Engineer: The target is a DUF6984 family protein from Nitrospirillum amazonense: MSERALSSKELLIIRKFAERLDPGKRQILIQDMENAVVESTRANGEVIKLRINGYARPSYHGQHSYSPGGVLLDADHTEIEVVLYADENDRLLELEFIRREEGDIIEPQWNTLRFLW

The starting nanobody, numbered sequentially rather than by an antibody scheme, is: QVQLQESGGGLVQAGGSLRLSCAASERTFRYYNVGWFRQGPGKEREFAAAIRRSGDSTYYADSVKGRFTISRDNDKNTVYLQMNSLKPDDTAVYYCAAAGSSASTLSPNEDDYLYWGQGTQVTVSS

Predicted structure:
Amino acid sequence: MSERALSSKELLIIRKFAERLDPGKRQILIQDMENAVVESTRANGEVIKLRINGYARPSYHGQHSYSPGGVLLDADHTEIEVVLYADENDRLLELEFIRREEGDIIEPQWNTLRFLW
Amino acid sequence: QVQLQESGGGLVQAGGSLRLSCAASERTFRYYNVGWFRQGPGKEREFAAAIRRSGDSTYYADSVKGRFTISRDNDKNTVYLQMNSLKPDDTAVYYCAAAGSSASTLSPNEDDYLYWGQGTQVTVSS
Repeated sequence: MSERALSSKELLIIRKFAERLDPGKRQILIQDMENAVVESTRANGEVIKLRINGYARPSYHGQHSYSPGGVLLDADHTEIEVVLYADENDRLLELEFIRREEGDIIEPQWNTLRFLW
Repeated sequence: QVQLQESGGGLVQAGGSLRLSCAASERTFRYYNVGWFRQGPGKEREFAAAIRRSGDSTYYADSVKGRFTISRDNDKNTVYLQMNSLKPDDTAVYYCAAAGSSASTLSPNEDDYLYWGQGTQVTVSS
């Protein structure tokens, strides 16, 4: 499977999560993002798994979400949960989009991203 | 990914009952369809039951229909599998799994499930 670079929208989202973190954790997340590639996607691009160049990721059984989570609007004004995950070593792992109503994501309105707290 | 934790497995005599739980700490668990799969000794993992995120629809494998009931309590971030009239053939490791959030239908296909628990052993003695 081909890996790809992160899109400008994916980078924007991760930077917004980083802005909400303490300076040390922020630096780690930004560095991880800059060294990341999209390893694979599932669910029509709603789950985006990341690999970090130069990092050997340990066992995949545990992960944690970055706090707070995000929310943005879809084109039909339905809310989309935006969850960014780290692995057990607190290294960038996965970005997930979860539409609060059933159905495929239509067209995310990226400028509506807000954080739950 | 949401971390899933099964519980409630154990040893039970044929004809008995068990209730399995699948719990998650992530508040977003309520937005996933959830399925239960099982793997018996020397067998491939197979679908048992699934429930929509809203809790309004369920789907069962033919082998468990009428004996198993899946339900959920989104306030507790938990999905339950009530197993009645248990048979020795129900002996398996039971896994809960969460499907992608965009899925509009319940799927018996394990490839449609993104996140998996570690499993809980159910043993039914005759």

What is the site like?

Analyst: Largely acidic. The target's strands present E46, E81, E94 and E96 alongside I98 and R42, and a loop carries R100, E101 and E102. All structures and binding outcomes here are computed, not measured.

Engineer: Is predicted binding better after swapping S to D at position 102 and Y to N at 115, both in CDR3?

Analyst: No, worse. S102 hydrogen-bonds to the target's E46, and Y115 to its E94 and E96. The variant has no reliable pose, but aspartate may repel E46, and asparagine may fall short.

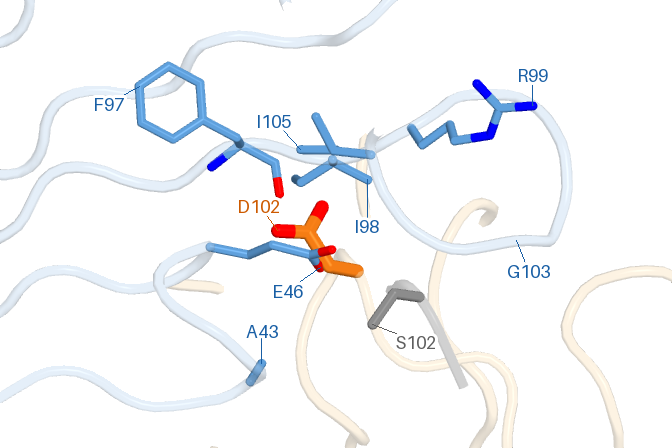
S to D at 102, overlaid on the earlier pose near target E46, with old side chains gray, new ones orange and target residues blue. The close-ups each come from a single predicted structure, whose polar contacts are dashed; only those that persist from model to model count as bonds in the text.

Engineer: Do Y to D at 31 in CDR1 and R to H at 52 in CDR2 cost any binding?

Analyst: Yes, predicted binding falls, and the pose is uncertain. Y31 rests on the target's E81, I98 and R100, while R52 forms a salt bridge with its E102. Losing either the ring or the charge could matter.

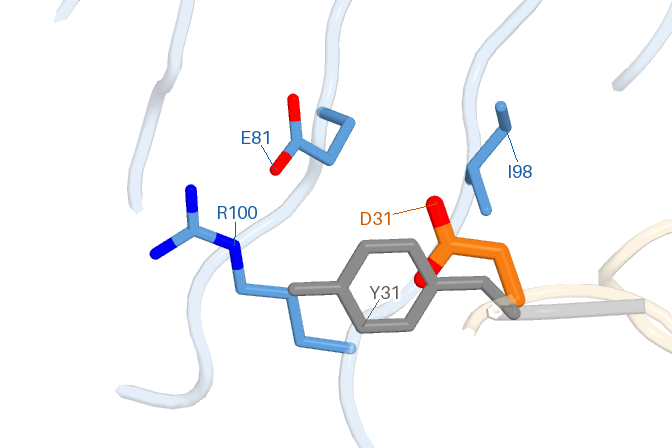
Y to D at 31, overlaid on the earlier pose near target E81, I98 and R100.

Engineer: True or false: Y to I at 31 with S to R at 102 changes binding very little.

Analyst: False; predicted binding deteriorates, with no dependable pose. Isoleucine lacks Y31's flat face, and arginine, though opposite in charge to the target's E46, may be too bulky for serine's place.

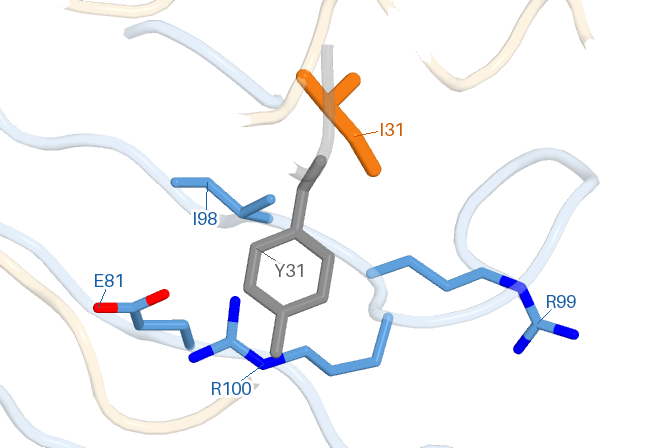
Y to I at 31, with target E81, I98 and R100.

Engineer: Do Y to D at 113 and Y to F at 115, in CDR3, improve binding?

Analyst: No, it is predicted to decline. Y113 binds the target's R42 through its backbone, and phenylalanine lacks the hydroxyl Y115 offers to E94 and E96. Without a trustworthy pose, the cause stays open.

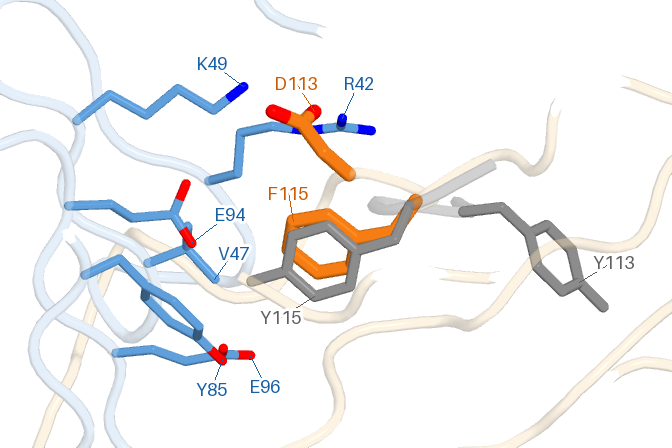
Y to D at 113 and Y to F at 115, overlaid on the earlier pose near target R42, E94 and E96.

Engineer: Does Y to R at 32, in CDR1, gain or lose affinity?

Analyst: Neither; predicted affinity is conserved. A hydrogen bond to the target's E96 becomes a salt bridge, but packing against I98 goes, perhaps an even trade. We keep the starting design.

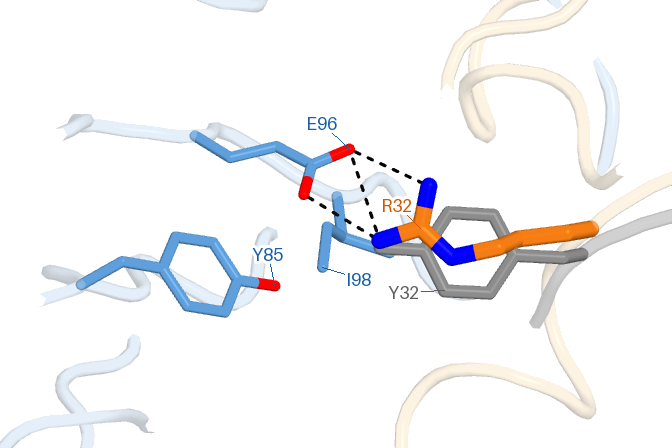
Y to R at 32, with target E96 and I98.

Engineer: Do T to I at 28, in CDR1, and Y to E at 115 give better affinity?

Analyst: No, poorer predicted affinity and no credible pose. T28 sits against the target's E81 and I98. Glutamate at 115 would face E94 and E96, so repulsion is plausible, though the swaps aren't separated.

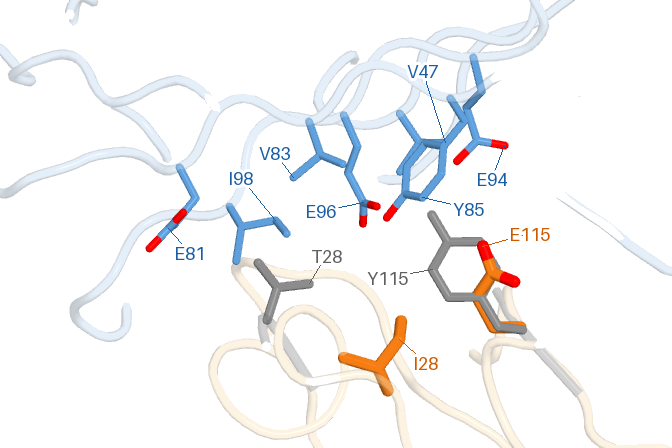
T to I at 28 and Y to E at 115, overlaid on the earlier pose near target E81, E94, E96 and I98.

Engineer: Is binding better after R to K at 52 and S to K at 54, in CDR2?

Analyst: Better, yes, in the prediction. K52 only grazes the target's E102, where arginine made a salt bridge. But K54 forms one with E101, where serine had no lasting contact. Added positive charge probably suits this acidic loop. The pair gives the best design so far.

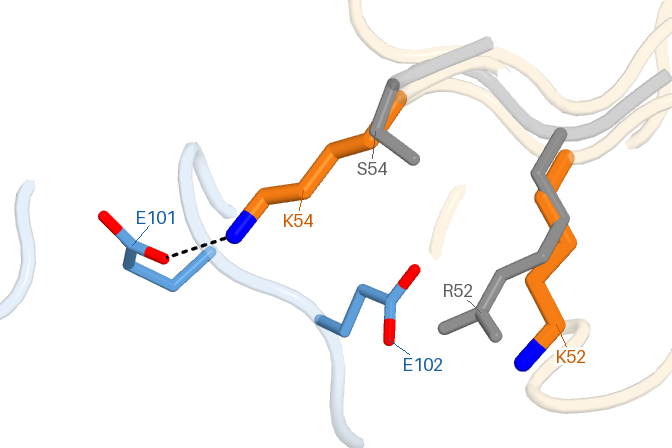
R to K at 52 and S to K at 54, with target E101 and E102.

Engineer: Is there a cost to Y to F at 32 with D to Y at 56, in CDR2?

Analyst: Yes, a large predicted loss, with no reliable pose. Phenylalanine cannot keep Y32's hydrogen bond to the target's E96. Replacing D56 removes a like charge near E102 but adds bulk. Either swap could be responsible.

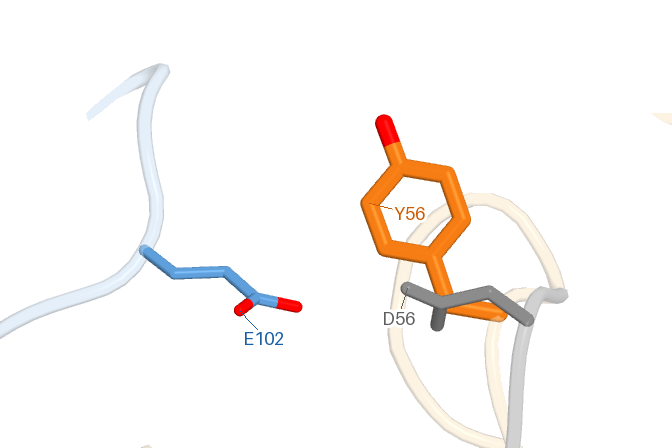
D to Y at 56, overlaid on the earlier pose near target E102.

Engineer: True or false: Y to R at both 32 and 115 leaves binding much the same.

Analyst: False; predicted binding improves. Hydrogen bonds give way to salt bridges, from R32 to the target's E96 and from R115 to its E94 and E96. The binder's E26 also switches from target S65 to Y85. R32 alone was neutral earlier, which points to R115 or the combination. Both carry forward.

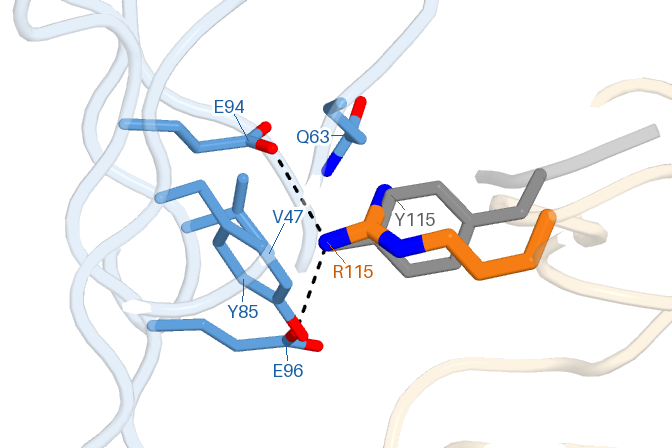
Y to R at 115, with target Y85, E94 and E96.

Engineer: Compared with the best design so far, do S to V at 101 and S to H at 102, in CDR3, improve binding?

Analyst: No, predicted binding declines sharply, and no pose is convincing. Both serines hydrogen-bond to the target's E46, and S101 also to the backbone of R99. Small hydroxyl side chains seem to fit here, as every design replacing S102 has fared worse, though always with a second swap.

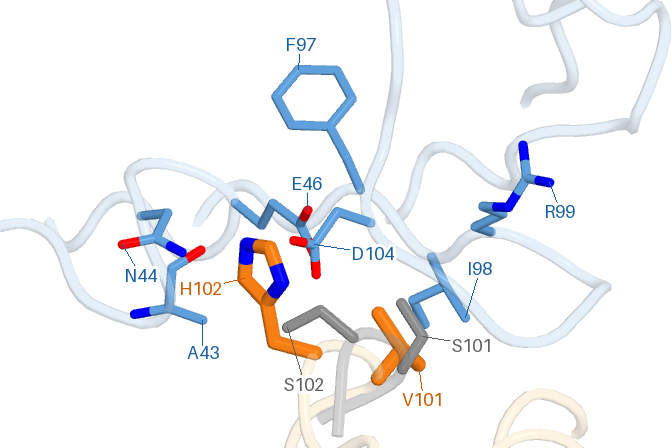
S to V at 101 and S to H at 102, with target E46, R99 and D104.

Engineer: Do E to L at 26 and R to H at 32, in CDR1, gain or lose affinity?

Analyst: They lose predicted affinity. L26 still touches the target's Y85 but cannot hydrogen-bond to it. Histidine, shorter and mostly neutral, only brushes E96 and I98, giving up the salt bridge. Both losses may contribute.

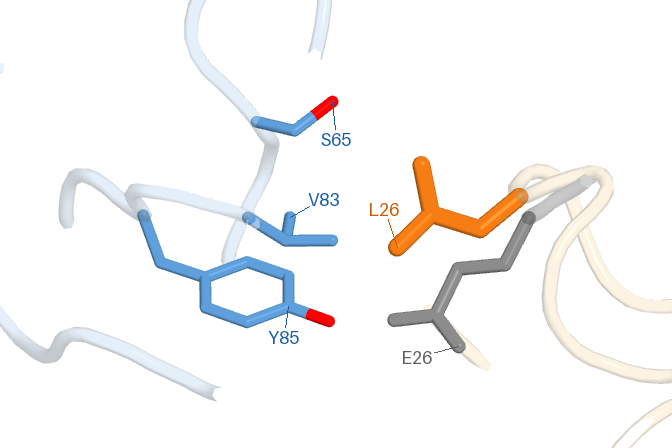
E to L at 26, with target S65, V83 and Y85.

Engineer: Do T to N at 28 and L to Y at 114, in CDR3, give better affinity?

Analyst: No, poorer predicted affinity. Y114 keeps leucine's contact with the target's R42, reaches V47 and hydrogen-bonds to E96. However, N28 keeps only I98, losing E81, and the binder's R27 leaves target L116. New contacts need not mean a net gain.

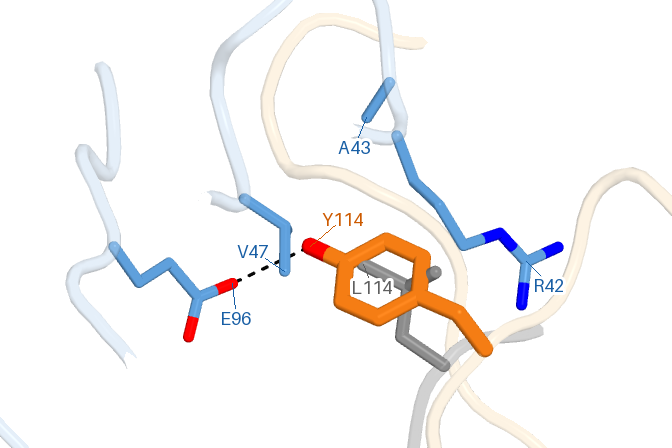
L to Y at 114, with target R42, V47 and E96.

Engineer: Is binding better after R to K at 53, in CDR2?

Analyst: Yes, it is predicted to be better. Lysine keeps the hydrogen bonds to the target's backbone at R99 and E101, and leans on E101 instead of E102. Target I98 gains contact with the binder's R32 and loses Y31. These small shifts don't clearly explain the gain. K53 joins the best design so far.

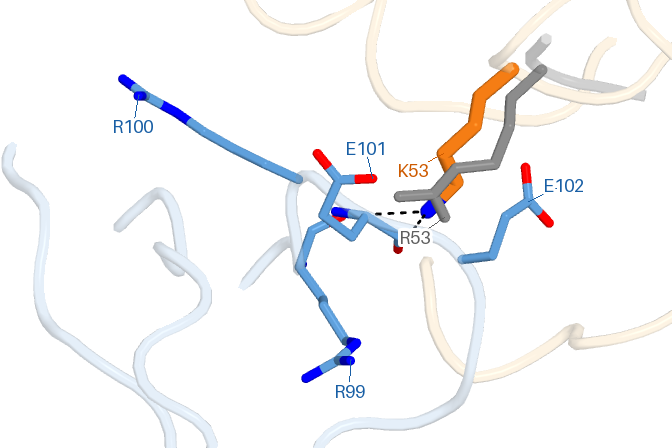
R to K at 53, with target R99, E101 and E102.

Engineer: Do Y to G at 113 and R to L at 115 cost anything?

Analyst: Yes, predicted binding drops steeply. Position 113 hardly meets the target's R42 before or after, while L115 loses the salt bridges to E94 and E96 and finds no stable partner. The lost charge is the likelier cause, although glycine could also loosen the loop.

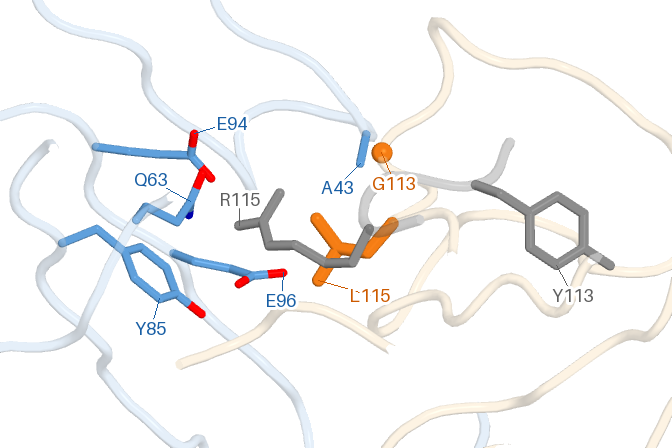
Y to G at 113 and R to L at 115, with target E94 and E96.

Engineer: True or false: returning R to Y at 115 changes little.

Analyst: False; predicted binding deteriorates. Tyrosine hydrogen-bonds to the target's E94 and E96 in place of the salt bridges, and the binder's E26 loses target Y85. This lone swap shows arginine is favored here, probably for its charge and reach.

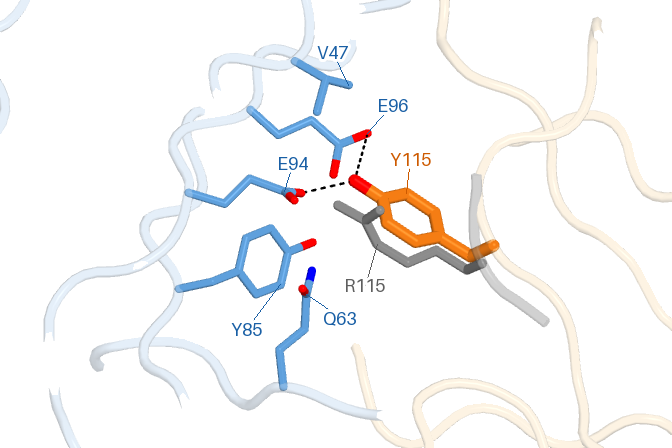
R to Y at 115, with target Y85, E94 and E96.

Engineer: Do Y to F at 31 and D to H at 111, in CDR3, improve binding?

Analyst: No, predicted binding is on a par, so neither is kept. F31 lies against the target's E81 and R100 as tyrosine does, suggesting the hydroxyl is dispensable. Position 111 binds R42 through its backbone, which histidine preserves.

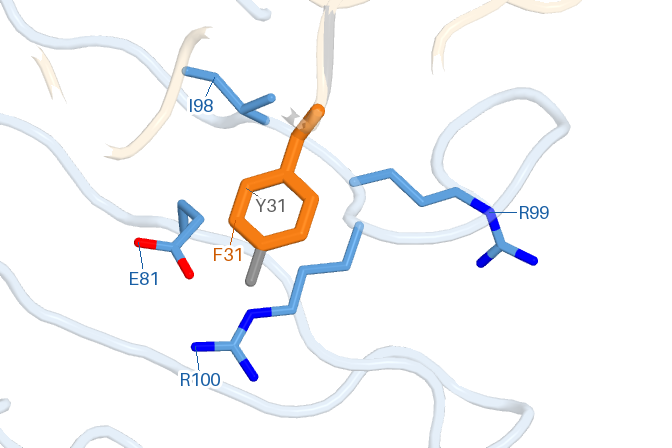
Y to F at 31, with target E81 and R100.

Engineer: Which design is best overall?

Analyst: The one with R32, K52, K53, K54 and R115. It is predicted to bind far better than the start, with moderate confidence in the modelled interface: QVQLQESGGGLVQAGGSLRLSCAASERTFRYRNVGWFRQGPGKEREFAAAIKKKGDSTYYADSVKGRFTISRDNDKNTVYLQMNSLKPDDTAVYYCAAAGSSASTLSPNEDDYLRWGQGTQVTVSS

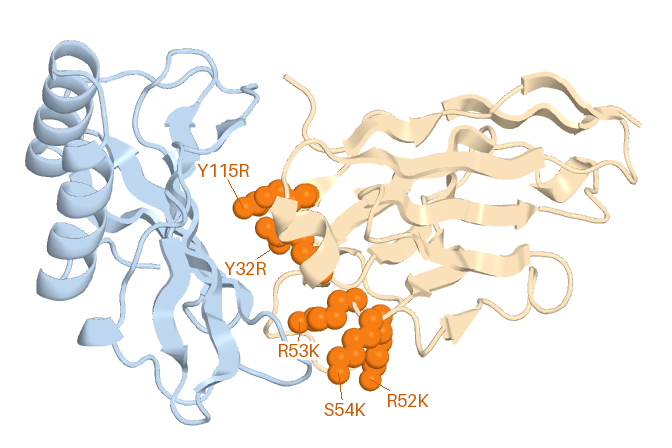
The final complex, target pale blue and binder pale orange, with side chains that differ from the start as orange spheres.

Engineer: So what does this target want?

Analyst: The predictions favor positive side chains facing its glutamates: R115 against E94 and E96, R32 beside E96, and lysines at 52 to 54 along the loop bearing E101 and E102, where K52 makes a salt bridge in the final model. They also favor keeping small serines at 101 and 102 by target E46, an aromatic ring at 31, T28 against target E81 and I98, and E26 bonded to target Y85, though that evidence comes from paired swaps. They argue against acidic or uncharged residues at 115, bulk at 102, and side chains at 32 that cannot bond to E96.